The surface this antibody Fv covered was a patch of short strands, a loop carrying a phenylalanine, and an adjoining helix with two arginines. It belonged to the ferrous iron transporter FeoA-like domain-containing protein from Actinomycetaceae.

Target sequence: MLLSQCPKRVRAKVAELDISEENLLRLHELGLRPGVNLHVVNRAAFGGVVVNIDGARVAVDRRSAHHINVEVIK

Starting Fv: VH: EVTLKESGPALVKPTQTLTLTCTFSGFSLSSDDISVGWIRQPPGKALEWLANIFSDDFKNYNPSLKNRLTISKDTSKNQVVLTMTNMDPVDTATYYCARADDSKMYVWGQGTMVTVSS VL: DIQMTQSPSSLSASVGDRVTITCLASEDIQKYLAWYQQKPGKAPKLLIYAASTLQSGVPSRFSGSGSGTDYTLTISSLQPEDFATYYCQQTLIAPPTFGGGTKVEIK

All structures and binding effects here were computed, and none was measured. Numbering is sequential along each chain and follows no antibody scheme.

At the start, target F46 lay between the two antibody chains, against heavy-chain F54, A100 and M105 and light-chain T91 and P96. The heavy chain also covered target R62, R63 and H66 on the helix, while the light chain covered target N42, V50, R57 and A59 on the strands.

With heavy-chain D32→V / light-chain E27→W installed, the binder was predicted to be inferior to the starting baseline. The CDR-H1 aspartate had made a backbone hydrogen bond to target R62 and rested against H66, and the CDR-L1 glutamate had formed a salt bridge with target R57. The mutant could not be placed reliably. Removing two acids near arginines was a plausible cause, though neither swap was tested alone.

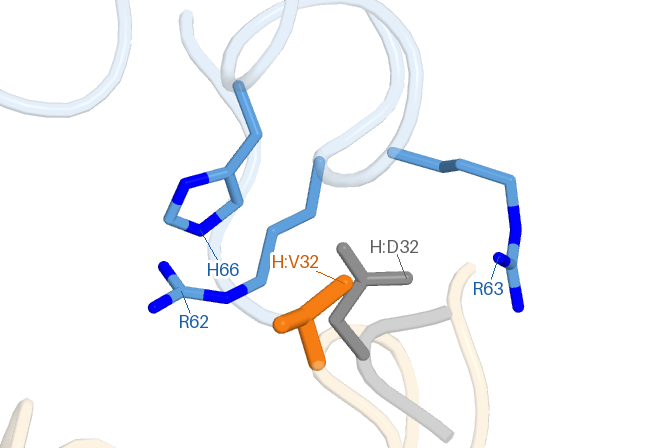
Heavy-chain D32→V, with the old side chain gray, the new one orange, and target R62, R63 and H66 blue. Only one of the repeated predictions is pictured each time, with dashes for its possible hydrogen bonds; some don't hold up in repeat predictions, and the text doesn't count them.

With heavy-chain F58→L in place, the target was predicted to be engaged about as well as by the baseline. The CDR-H2 ring had lain against target R62, whereas leucine only grazed target G47. That ring contact apparently mattered little, and the baseline stayed as it was.

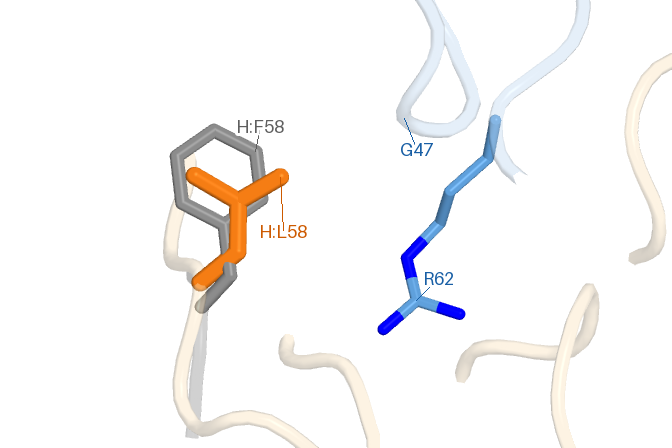
Heavy-chain F58→L beside target G47 and R62.

There was reason to expect that heavy-chain D56→Q made binding stronger. This CDR-H2 swap gave up a salt bridge to target R62, and glutamine found no lasting partner. Elsewhere, the heavy chain lost some packing on target F46, R63 and H66, while light-chain A94 gained a backbone-to-backbone hydrogen bond with target R43. The benefit may have come from the whole Fv settling differently. This mutant became the baseline.

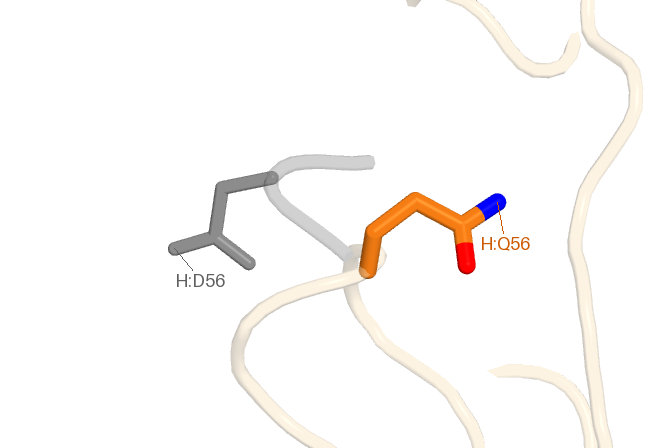
Heavy-chain D56→Q, with the old binder superimposed on the new pose and no target residue near enough to draw.

With heavy-chain F54→D / light-chain L92→F installed, the binder was predicted to be superior. In CDR-H2, aspartate kept the contact with target R62 and added a salt bridge to it. In CDR-L3, phenylalanine preserved the backbone hydrogen bond with target A45 and spread over V50, R57 and A59, a largely nonpolar surface suited to a broad ring. Either swap could have supplied the gain, and both were carried forward.

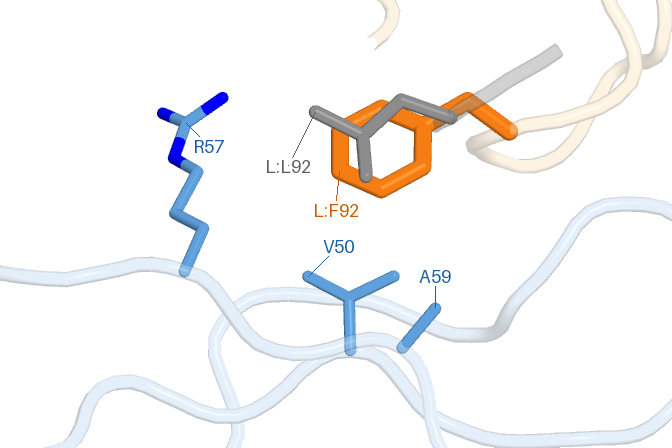
Light-chain L92→F with target V50, R57 and A59.

With heavy-chain D32→L / light-chain F92→G in place, modelled engagement was far worse than the baseline's, and no trustworthy pose emerged. The aspartate had contacted target R62 and R63, and the ring had covered target V50, R57 and A59. Glycine offered no side chain for that patch and may have loosened the loop, though the leucine could have shared the blame.

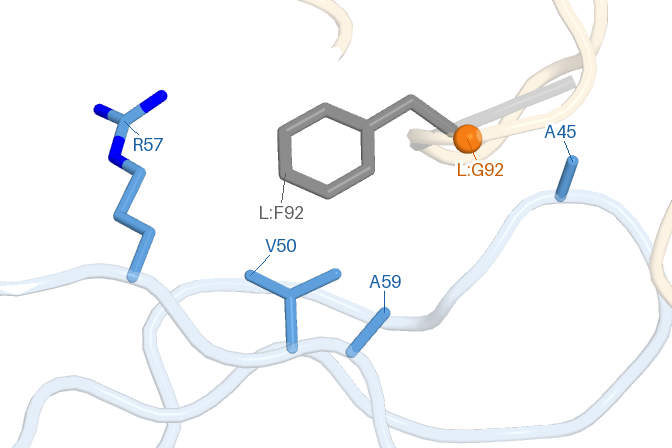
Light-chain F92→G, with the mutant overlaid on the earlier pose beside target A45, V50, R57 and A59.

Heavy-chain K104→R was expected to make binding neither appreciably stronger nor weaker. Both side chains merely brushed target F46 from CDR-H3, as suited an exchange of one long cation for another at a marginal contact. The swap was not kept.

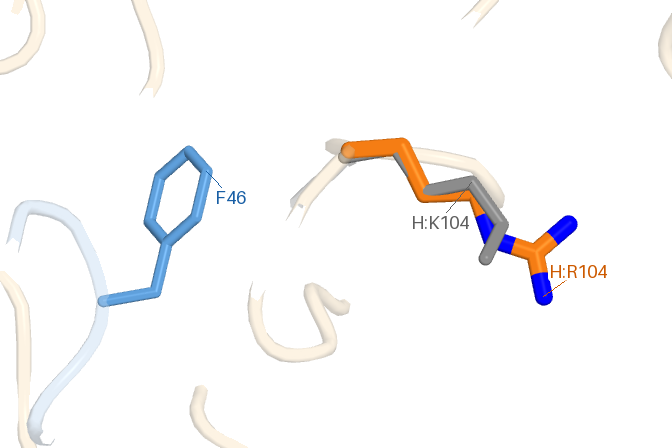
Heavy-chain K104→R near target F46.

With light-chain Q89→L installed, the binder came out inferior in the prediction. This CDR-L3 position hardly reached target F46 before or after, but light-chain F92 lost its packing on target R57, and light-chain I93 lost target V50. The glutamine may therefore have helped hold the loop in position, and it stayed.

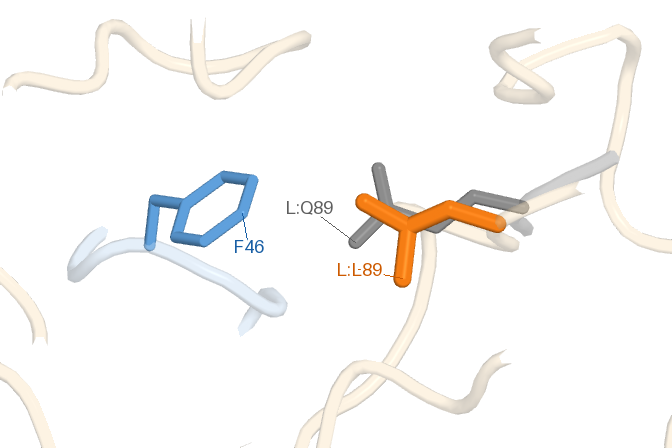
Light-chain Q89→L near target F46.

With light-chain Q30→Y in place, the target was predicted to be engaged far worse than by the baseline. The CDR-L1 glutamine had hydrogen-bonded to the backbone of target R57. Tyrosine instead lay against target H66, on the helix, and light-chain F92 came away from target R57 and A59. That suggested a shifted binding pose once the polar anchor was gone.

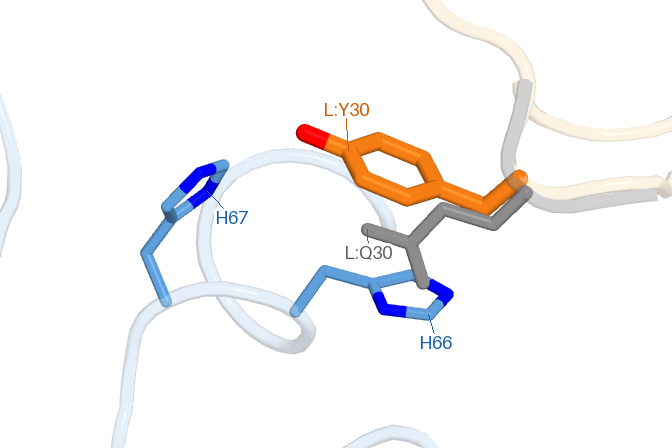
Light-chain Q30→Y near target H66 and H67, with the old binder superimposed on the new pose.

There was reason to expect stronger binding from light-chain I93→M. Isoleucine in CDR-L3 had touched target N42 and V50, and methionine kept both while reaching V41 and R57. A longer, unbranched side chain probably followed the strand surface more closely. The swap joined the baseline.

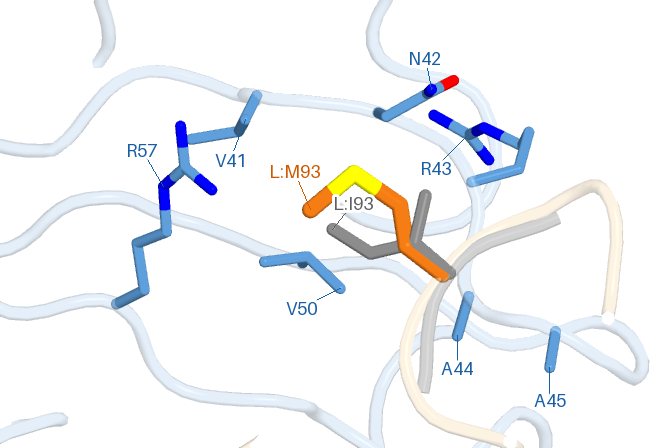
Light-chain I93→M among target residues including V41, N42, V50 and R57.

With light-chain Q89→L / T91→F installed, the binder was computed to be inferior. Leucine made no stable target contact, while the new ring touched target A45 as well as the F46 that threonine had already met. Since the leucine swap had been unfavorable alone, the ring's own effect remained uncertain, but its extra contact did not rescue the pair.

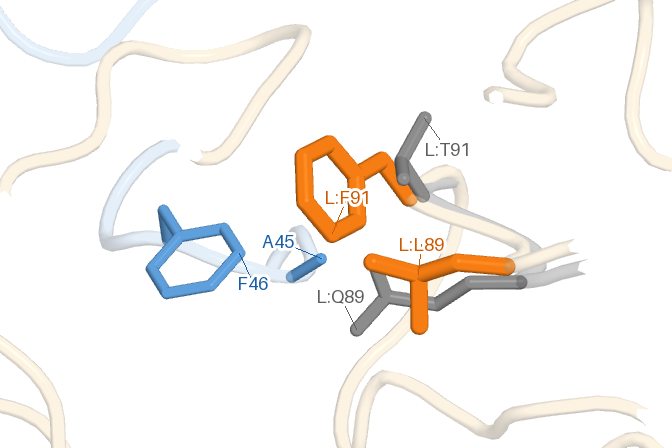
Light-chain Q89→L / T91→F with target A45 and F46.

With heavy-chain D54→F / N60→D in place, modelled engagement was better than the baseline's. The restored CDR-H2 phenylalanine traded the salt bridge with target R62 for packing across F46, G47 and R62. Heavy-chain position 60 stayed peripheral, still skimming target R43 and A44. Other polar links to target R62 also disappeared, while heavy-chain F58 gained packing on it and heavy-chain D32 on target H66. Packing may have outweighed charge pairing here, although the new aspartate near target R43 could also have helped. Both swaps were kept.

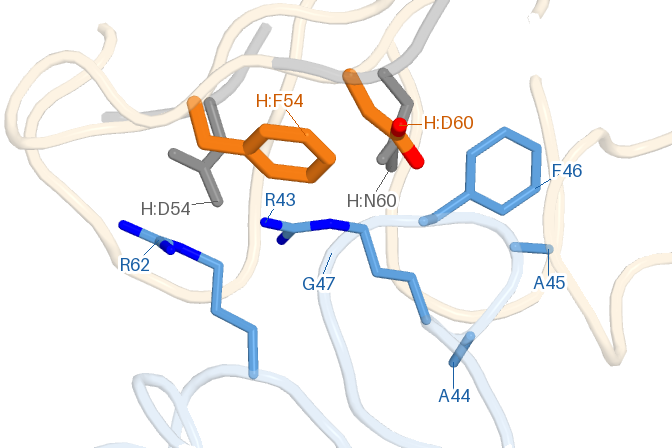
Heavy-chain D54→F / N60→D with target R43 through G47 and R62.

There was reason to expect that heavy-chain D102→N / light-chain F92→R made binding far weaker. The CDR-H3 aspartate had rested against target D61, and the ring against target V50 and A59. The mutant had no dependable pose. Arginine seemed a poor match for a nonpolar patch beside target R57, but its effect could not be separated from the asparagine's.

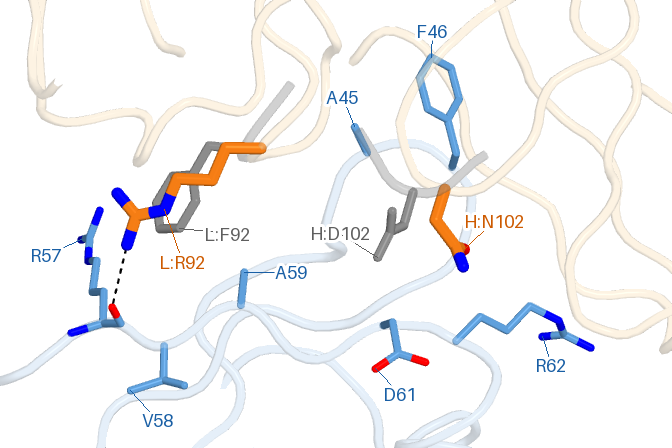
Heavy-chain D102→N / light-chain F92→R with target residues including A45, R57, A59 and D61.

With heavy-chain D33→S / A100→V installed, the binder was predicted to be roughly equivalent. Serine in CDR-H1 lost the salt bridge to target R63, and valine in CDR-H3 lost alanine's contact with target F46. The contacts did not explain why this cost so little. Neither swap was adopted.

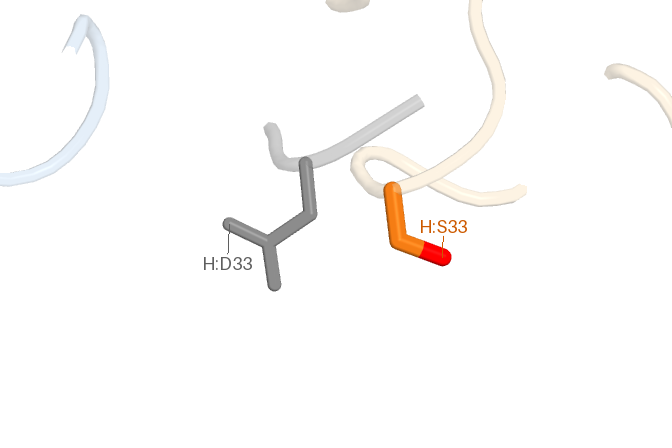
Heavy-chain D33→S, with the old binder overlaid on the new pose and no target residue close enough to show.

With heavy-chain K104→L / light-chain Q89→W in place, computed engagement fell far below the baseline's. Both original residues had only grazed target F46. Leucine lost even that, while tryptophan pressed against it, and heavy-chain contacts with target G47 and H66 gave way as others formed. A bulky ring near the junction of the two chains may have distorted the site, though the lost lysine could also have mattered.

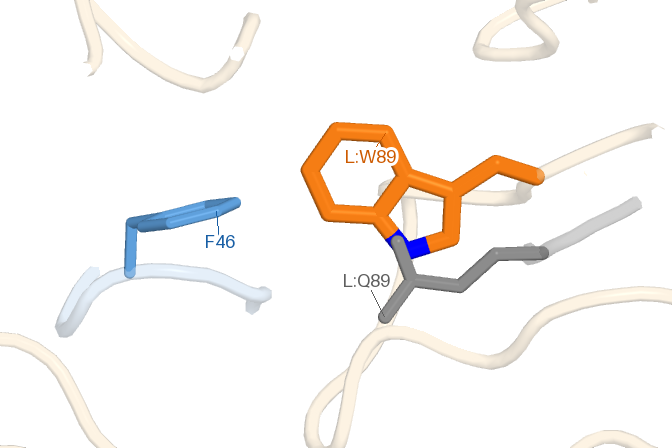
Light-chain Q89→W beside target F46.

Light-chain E27→V / F92→M was expected to weaken binding greatly. Valine dropped the salt bridge to target R57. Methionine retained the backbone hydrogen bond with target A45 but not the ring's packing on V50 and A59. Losing two holds on the strands at once probably accounted for the result, despite a new salt bridge from heavy-chain D32 to target R62.

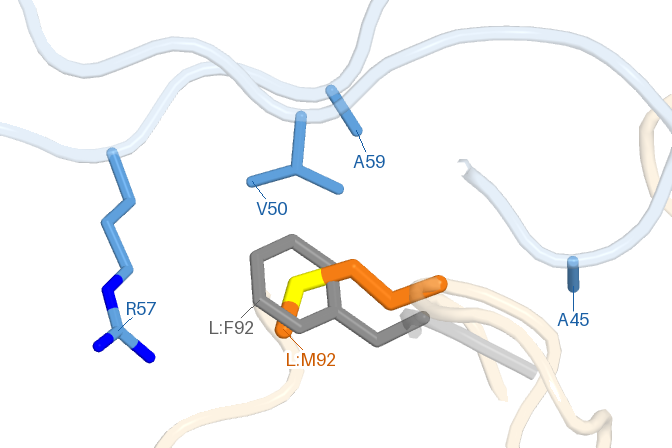
Light-chain F92→M with target A45, V50, R57 and A59.

With light-chain Q30→Y / T91→M installed, the binder was predicted to be far inferior. Methionine touched target F46 as threonine had, while tyrosine leaned on target R57 without glutamine's hydrogen bond to its backbone. Heavy-chain D32 also lost target R63 and H66. The tyrosine was the likelier cause, having been very costly alone.

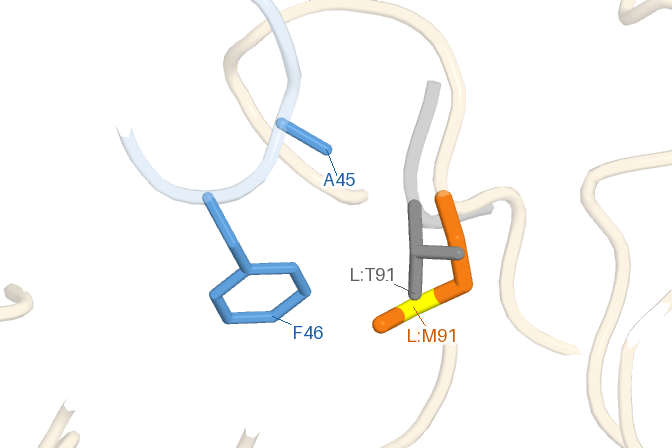
Light-chain T91→M with target A45 and F46.

The best design overall carried heavy-chain D56→Q / N60→D and light-chain L92→F / I93→M, with heavy-chain F54 back as it began. Its interface was modelled with confidence, and its predicted binding was far better than the starting Fv's.

Final Fv: VH: EVTLKESGPALVKPTQTLTLTCTFSGFSLSSDDISVGWIRQPPGKALEWLANIFSQDFKDYNPSLKNRLTISKDTSKNQVVLTMTNMDPVDTATYYCARADDSKMYVWGQGTMVTVSS VL: DIQMTQSPSSLSASVGDRVTITCLASEDIQKYLAWYQQKPGKAPKLLIYAASTLQSGVPSRFSGSGSGTDYTLTISSLQPEDFATYYCQQTFMAPPTFGGGTKVEIK

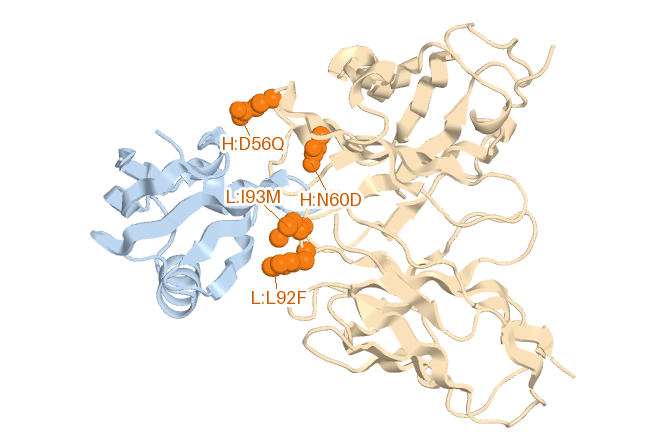
The whole final complex, with the target pale blue, the binder pale orange and side chains that differ from the start as orange spheres.

For this target, the predictions favored a light chain that covered the strands closely: an aromatic ring at position 92 over target V50 and A59, a flexible nonpolar side chain at 93, and CDR-L3 backbone hydrogen bonds to target R43 and A45. They also favored keeping light-chain Q30 on the backbone of target R57 and, less certainly, light-chain E27 on its charge. In the best model, target F46 stayed surrounded by residues including heavy-chain F54 and M105 and light-chain T91 and P96.

Salt bridges to target R62 and R63 appeared more dispensable, and neutral glutamine was preferred to aspartate at heavy-chain position 56. The predictions argued against tyrosine at light-chain position 30 and hydrophobic replacements for light-chain Q89. Replacing light-chain F92, enlarging light-chain T91 or making heavy-chain D32 hydrophobic also looked risky, although those changes were only ever seen alongside another swap.